# Designing a minibinder against an XRE family regulator

A tyrosine stands out on this site, in a helix it shares with a lysine, with a pair of arginines on another helix nearby. The target is an XRE family transcriptional regulator from Bacillota, possibly just one domain of it, and the binder is an 80-residue miniprotein. All structures and binding effects here come from computation, with nothing measured at the bench.

Target sequence: MYEKLRNIRNEKSITALEMANMLGLKTPAAYYKKETGTIKFSLEEAEKIAKFLGLPIEEIFFKTEVSETATTEG

Starting binder: SGRAIIRIIRRSLRRIRERGITSNREGLRIFKQVVEEVRREMPVEEEEENYIKVIISMLEDPNGMSPEAALEFVLEEVLQ

Backbone model:
Amino acid sequence: MYEKLRNIRNEKSITALEMANMLGLKTPAAYYKKETGTIKFSLEEAEKIAKFLGLPIEEIFFKTEVSETATTEG
Amino acid sequence: SGRAIIRIIRRSLRRIRERGITSNREGLRIFKQVVEEVRREMPVEEEEENYIKVIISMLEDPNGMSPEAALEFVLEEVLQ
């Protein structure tokens, strides 16, 4: 699950349909498969997303080493 | 192959429609309940678990579609 991607696009009010259209995917469901990590984004898709959102790939796709209970995770 | 996820989606849709549920929070509750019912009835394969995760993620999306629309989209994909 790419939580940072989900949070960033929702902060910008971008729907899964809009993401699917930008990536050339046929359906919002196809986008959700990738966002959940069920199917991988290609490097090309990750680059398109980064350019679309105006952020570095690592800020969108790399997990921080912490969870929502970050102070308990080393 | 795909029998459990089709049963899950169709049963969830029926309940959502019967109860007039449009809220993603309530739709998610119903969906999770149906998932647990079907797990007791038949095995759920890994590919089907992936569809379950996708549906949950769709219903948890603040800018997502309604429970009925989400379930219909995934059902259409499974049946293709």

The binder meets the target with its third helix, its fourth helix and the loop between them. Every swap is made in the binder, and each variant is built on and compared with the running best, initially the starting design.

1. What happens with valine 54 to glutamate, serine 57 to tyrosine and aspartate 61 to phenylalanine? Prediction: the set is very harmful. In the starting design, Val54 packs against target Lys33 and Ser57 hydrogen-bonds to target Arg6. Asp61 forms a salt bridge with the target's Arg9, hydrogen-bonds to its Asn10 and Tyr32, and rests against Arg6 and Tyr32. The variant has no reliable pose, and no single swap can be blamed.

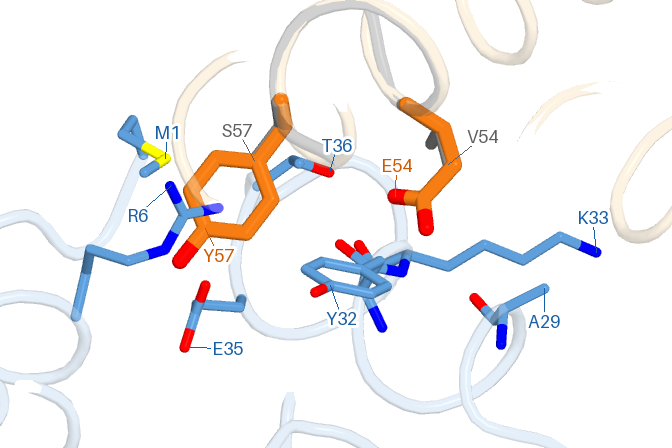
Serine 57 to tyrosine and valine 54 to glutamate, laid onto the earlier pose near target Arg6, Tyr32 and Lys33, with old side chains gray, new ones orange and target residues blue. Throughout, dashed lines are the polar contacts of just the one model drawn; the text follows the consensus of the predictions, so the two can differ.

2. How does asparagine 63 to glycine fare? Prediction: the swap is harmless, with no real gain. Asn63, in the loop, packs against target Asn10 and hydrogen-bonds to it. Glycine bonds to the same residue through its backbone, which may compensate, although binder Pro62 loses its contact there. The running best stays.

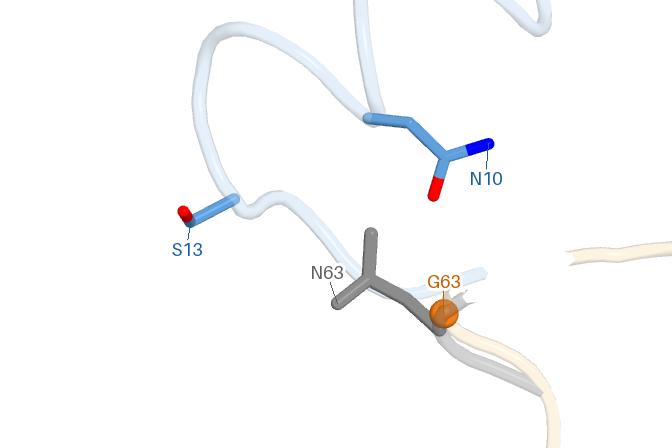
Asparagine 63 to glycine, with target Asn10 and Ser13.

3. What about asparagine 63 to aspartate with glutamate 77 to alanine? Prediction: the pair strongly destabilizes the complex. The binder cannot be placed with confidence. Alanine cannot keep the salt bridge from Glu77, on the fourth helix, to target Lys33, and aspartate lacks the amide that Asn63 offers target Asn10. Either loss could matter.

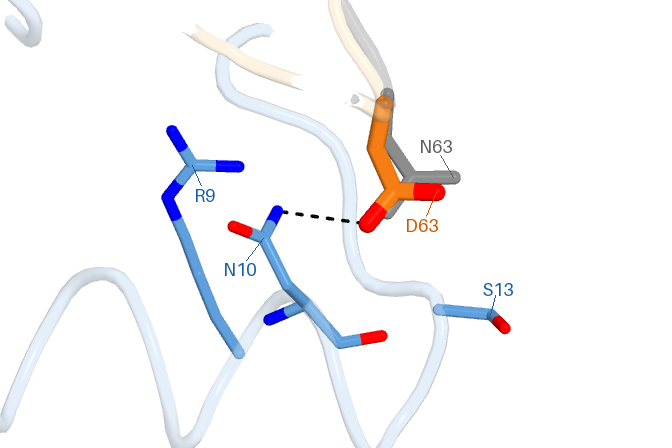
Asparagine 63 to aspartate, with target Arg9, Asn10 and Ser13.

4. What comes of valine 54 to aspartate and glutamate 77 to aspartate? Prediction: the effect is strongly negative. Both original residues meet target Lys33, the valine by packing and the glutamate by charge. More acid beside a lysine sounds attractive, yet no dependable pose emerges. Aspartate may be too polar for one role or too short for the other.

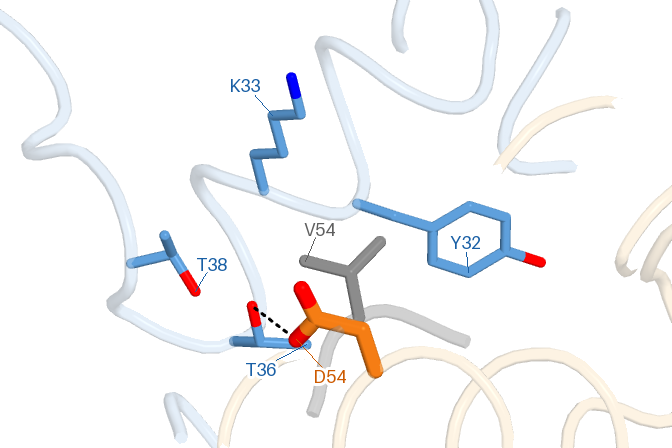
Valine 54 to aspartate, with target Tyr32, Lys33, Thr36 and Thr38.

5. How does the loop take aspartate 61 to glutamate and proline 62 to glutamate? Prediction: the swaps are expected to hurt badly. The binding geometry becomes uncertain. Glutamate keeps the charge of Asp61 but adds length, which may misalign its polar contacts. Replacing Pro62, which lies against target Asn10, could also loosen the loop.

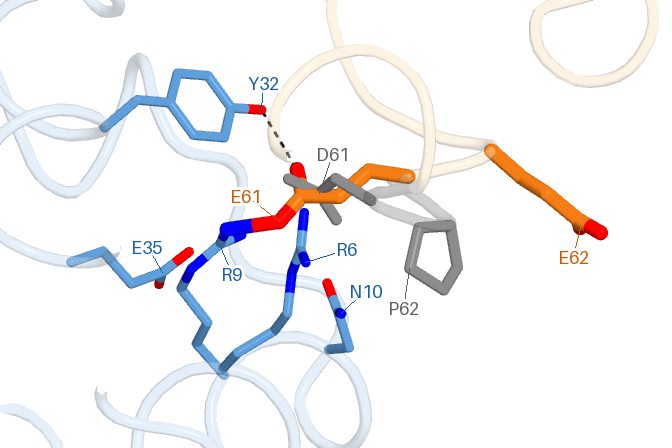
Aspartate 61 and proline 62 each to glutamate, with target Arg6, Arg9, Asn10 and Tyr32.

6. What follows from isoleucine 56 to threonine, serine 57 to alanine and phenylalanine 73 to serine? Prediction: the set strongly stabilizes the complex. Position 56 has no lasting target contact before or after. Ala57 gives up the side-chain hydrogen bond to target Arg6 but keeps the backbone one. On the fourth helix, Phe73 packs on target Pro28, whereas Ser73 hydrogen-bonds to the backbone of target Ala29. That bond is a plausible contributor, though the credit cannot be divided. All three swaps enter the running best.

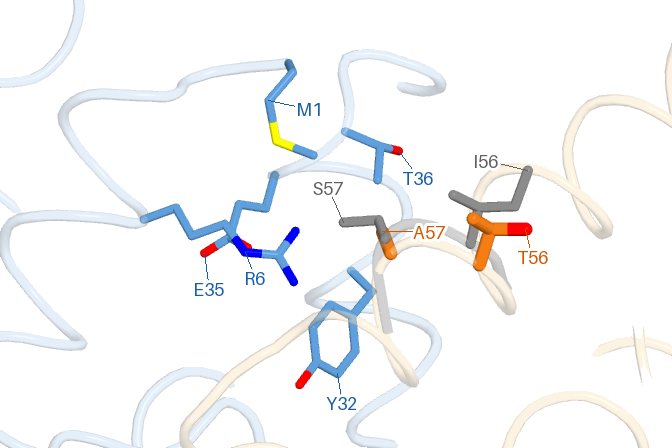
Serine 57 to alanine and isoleucine 56 to threonine, with target Arg6, Tyr32, Glu35 and Thr36.

7. What do methionine 58 to tryptophan and proline 62 to histidine do? Prediction: the pair is unfavorable. Met58, on the third helix, packs against target Tyr32, and tryptophan extends that contact to target Pro28 and Ala29. His62, however, only grazes target Asn10, where proline sits snugly. Wider contact at one position does not guarantee a better design, and both swaps are dropped.

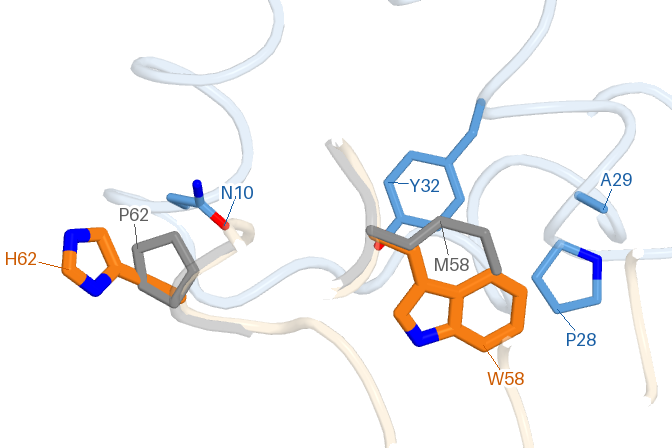
Methionine 58 to tryptophan and proline 62 to histidine, with target Asn10, Pro28, Ala29 and Tyr32.

8. Does glutamate 60 to histidine matter? Prediction: the effect is about neutral. Both side chains, near the end of the third helix, merely brush target Arg6. Binder Val74 and Glu77 pick up packing on target Ala29 and Lys33, respectively, without a net benefit. The running best is unchanged.

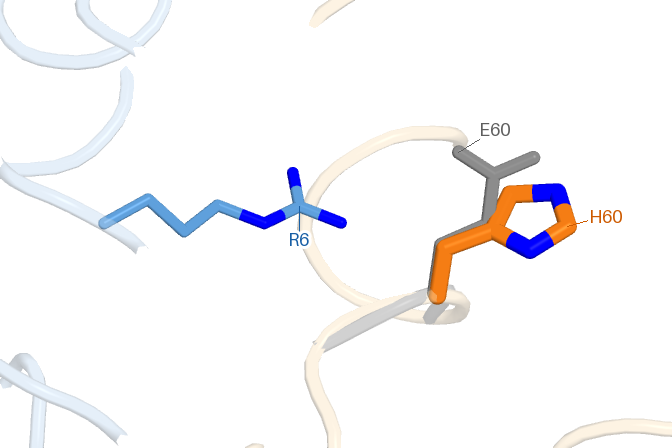
Glutamate 60 to histidine, with target Arg6.

9. What about aspartate 61 to threonine, serine 73 to alanine and glutamate 77 to alanine? Prediction: the combination is computed to be highly unfavorable. It yields no trustworthy pose. The swaps remove the charges that pair with target Arg9 and Lys33, along with the groups that hydrogen-bond to target Thr27 and the Ala29 backbone. Their separate costs are unknown.

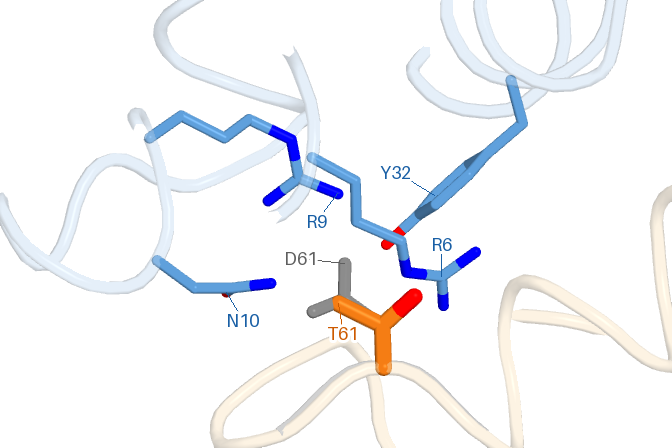
Aspartate 61 to threonine, laid onto the earlier pose, with target Arg6, Arg9, Asn10 and Tyr32.

10. What is the effect of glutamate 77 to arginine? Prediction: this swap alone is very harmful. Glu77 hydrogen-bonds to target Thr27 and pairs with target Lys33. Arginine packs on target Ala29 and Ala30 instead, bringing a positive charge close to that lysine, while binder Asp61 loses its packing on target Arg6. Trading attraction for repulsion probably explains much of the drop.

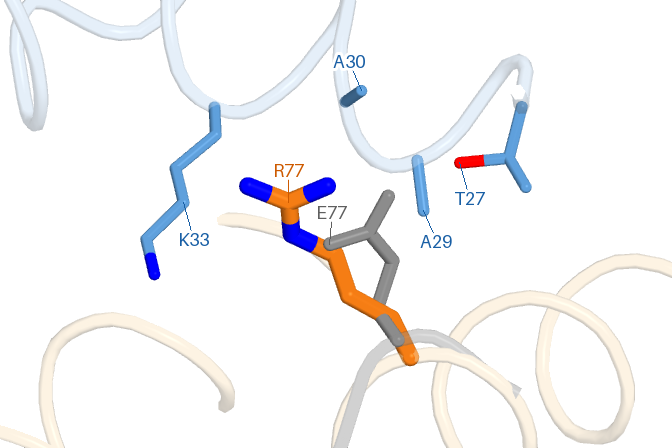
Glutamate 77 to arginine, with target Thr27, Ala29, Ala30 and Lys33.

11. How does valine 74 to histidine turn out? Prediction: it is expected to hurt a great deal. Old and new side chains alike make only glancing contact with target Ala29 from the fourth helix, so the contacts do not explain the result.

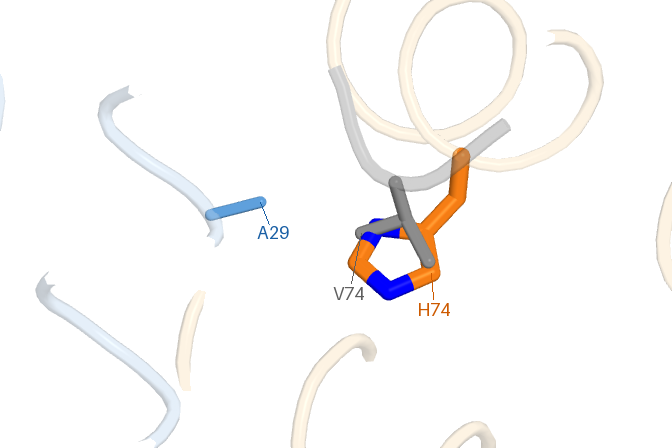
Valine 74 to histidine, with target Ala29.

12. What happens with methionine 65 to tryptophan and glutamate 76 to leucine? Prediction: the complex is greatly destabilized. In the running best, loop residue Met65 lies against target Pro28, and Glu76 against target Thr27. The variant has no convincing placement, so whether the added bulk or the lost charge is responsible stays open.

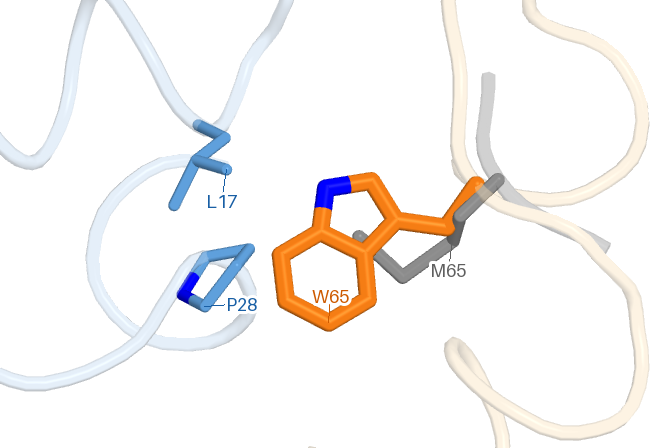
Methionine 65 to tryptophan, with target Leu17 and Pro28.

13. What comes of aspartate 61 to valine with glutamate 77 to tyrosine? Prediction: the effect is sharply negative. No pose can be trusted. Neither replacement can form a salt bridge, so the likely cost is the charge pairing with target Arg9 and Lys33.

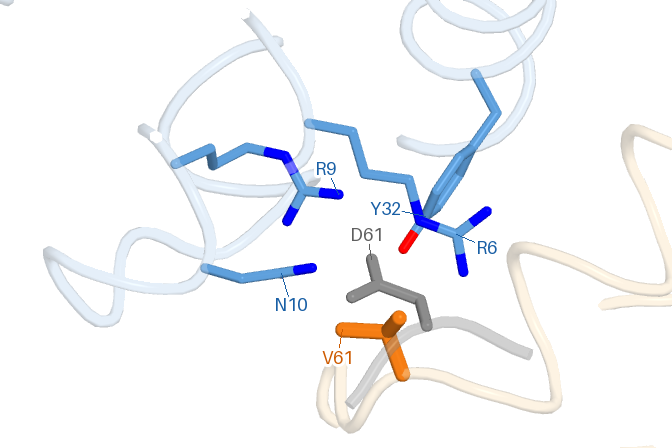
Aspartate 61 to valine, with target Arg6, Arg9, Asn10 and Tyr32.

14. What does aspartate 61 to glycine do? Prediction: it is highly unfavorable. Glycine retains only a faint touch on target Arg6. The salt bridge to target Arg9 and the hydrogen bonds to target Asn10 and Tyr32 vanish, and new packing of binder Val74 on target Ala29 does not compensate. This swap isolates Asp61, suggesting that its polar network is worth keeping even with the like charge of target Glu35 nearby.

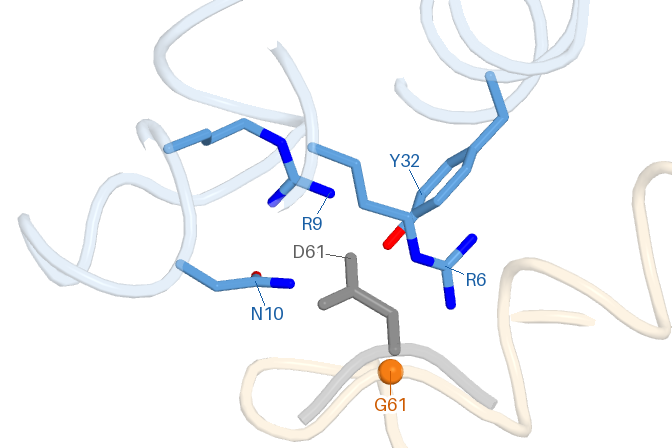
Aspartate 61 to glycine, with target Arg6, Arg9, Asn10 and Tyr32.

15. How do alanine 57 to tyrosine, asparagine 63 to glutamine and glycine 64 to leucine fare? Prediction: together they are very harmful. Tyr57 keeps alanine's backbone bond to target Arg6, spreads over the target's Met1, Arg6, Tyr32, Glu35 and Thr36, and adds hydrogen bonds to Arg6 and Glu35. Gln63 packs on target Asn10, Ser13 and Thr15 but loses asparagine's hydrogen bonds to Asn10. Position 64 still hardly reaches target Tyr32. Despite small gains elsewhere, binder Asp61 and Pro62 let go of target Asn10, and binder Met65 leaves target Pro28. The loop's lost grip may outweigh the new contacts.

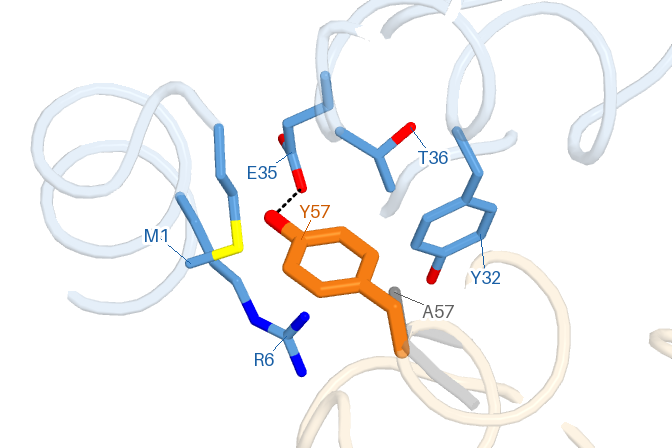
Alanine 57 to tyrosine, with target Met1, Arg6, Tyr32, Glu35 and Thr36.

16. What about tyrosine 51 to aspartate with serine 73 to glutamate? Prediction: the pair is helpful. Tyr51, on the third helix, only skims target Lys33, and aspartate makes no steady contact. Glu73 keeps serine's hydrogen bond to the backbone of target Ala29 and also packs against that residue, although binder Asp61 loses its packing on target Arg6. The longer side chain may fit better, but the gain belongs to the pair, and both join the running best.

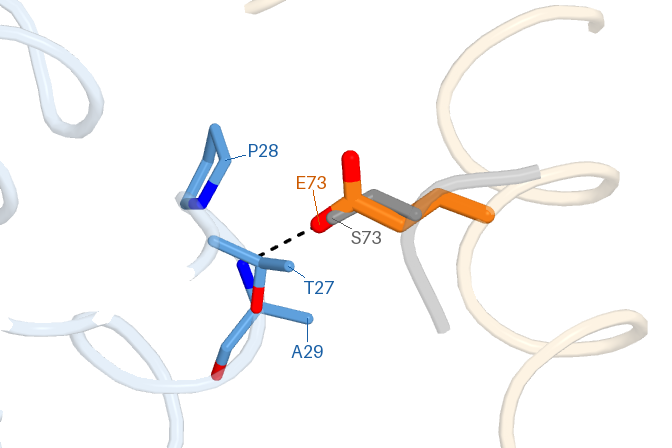
Serine 73 to glutamate, with target Thr27, Pro28 and Ala29.

17. What follows from glutamate 60 to serine? Prediction: the swap is expected to help. Where glutamate scarcely meets target Arg6, serine hydrogen-bonds to it through both backbone and side chain, and binder Asp61 packs against it again. A short hydroxyl side chain seems to suit this spot better than the larger glutamate or histidine. Ser60 is carried forward.

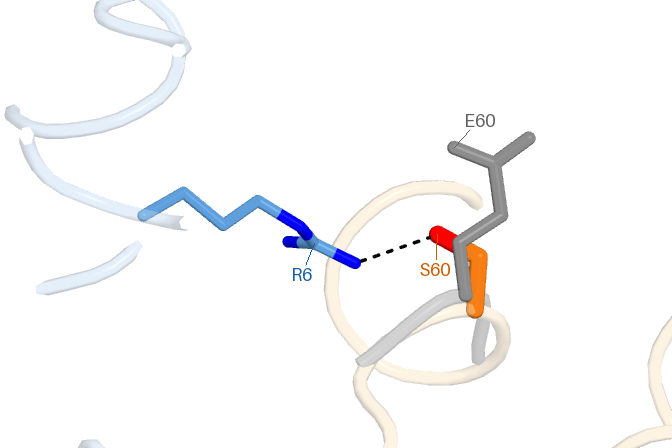
Glutamate 60 to serine, with target Arg6.

18. What do aspartate 61 to serine and glutamate 73 to aspartate do? Prediction: they severely destabilize the complex. The variant finds no well-defined pose. Serine cannot replace the salt bridge to target Arg9, and aspartate may not reproduce glutamate's fit against target Pro28 and Ala29. Neither swap is kept.

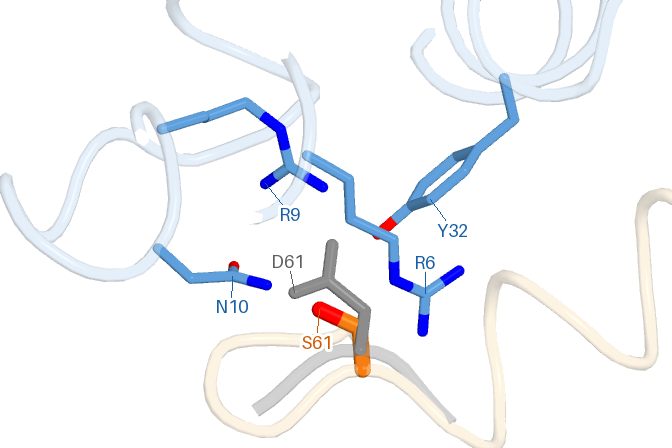
Aspartate 61 to serine, with target Arg6, Arg9, Asn10 and Tyr32.

The overall best is variant 17, which carries Asp51, Thr56, Ala57, Ser60 and Glu73. It is predicted to be far better than the starting design, with a confidently modelled interface.

Final binder: SGRAIIRIIRRSLRRIRERGITSNREGLRIFKQVVEEVRREMPVEEEEENDIKVITAMLSDPNGMSPEAALEEVLEEVLQ

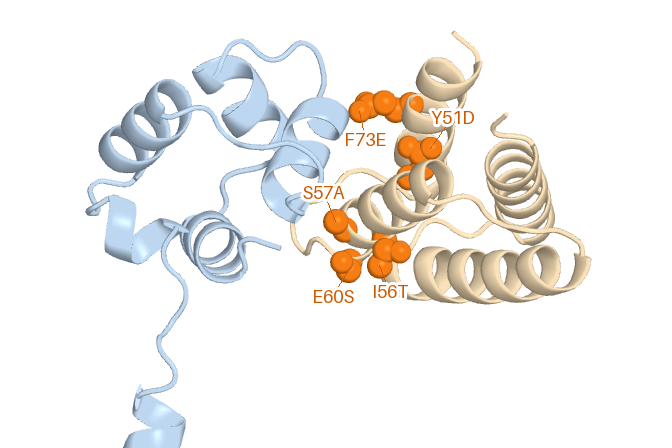
The final complex, with the target pale blue, the binder pale orange and side chains that differ from the start as orange spheres.

What does this target want from a binder? The predictions favor two acidic anchors: Asp61 among the target's Arg6, Arg9, Asn10 and Tyr32, and Glu77 opposite its Lys33. Every variant that alters either is computed to be far worse, and each has a single swap to support its role.

Around target Arg6, they favor small residues, with serine at binder position 60 and alanine at 57. At 73 they favor a side chain that can hydrogen-bond to the backbone of target Ala29, such as glutamate or serine. The evidence at 57 and 73 comes only from combined swaps.

The rest of the modelled interface pairs binder Asn50 with target Thr38, binder Val54 with target Lys33, binder Met58 with target Ala29 and Tyr32, and binder Met65 with target Pro28. Binder Pro62 and Asn63 meet target Asn10, and glycine is tolerated at 63.

The predictions argue against a positive charge at binder position 77 and histidine at 74. More tentatively, they discourage acids at 54 and large aromatics at 57, 58 and 65. Extra bulk is not expected to pay when it comes with a weaker polar network in the loop.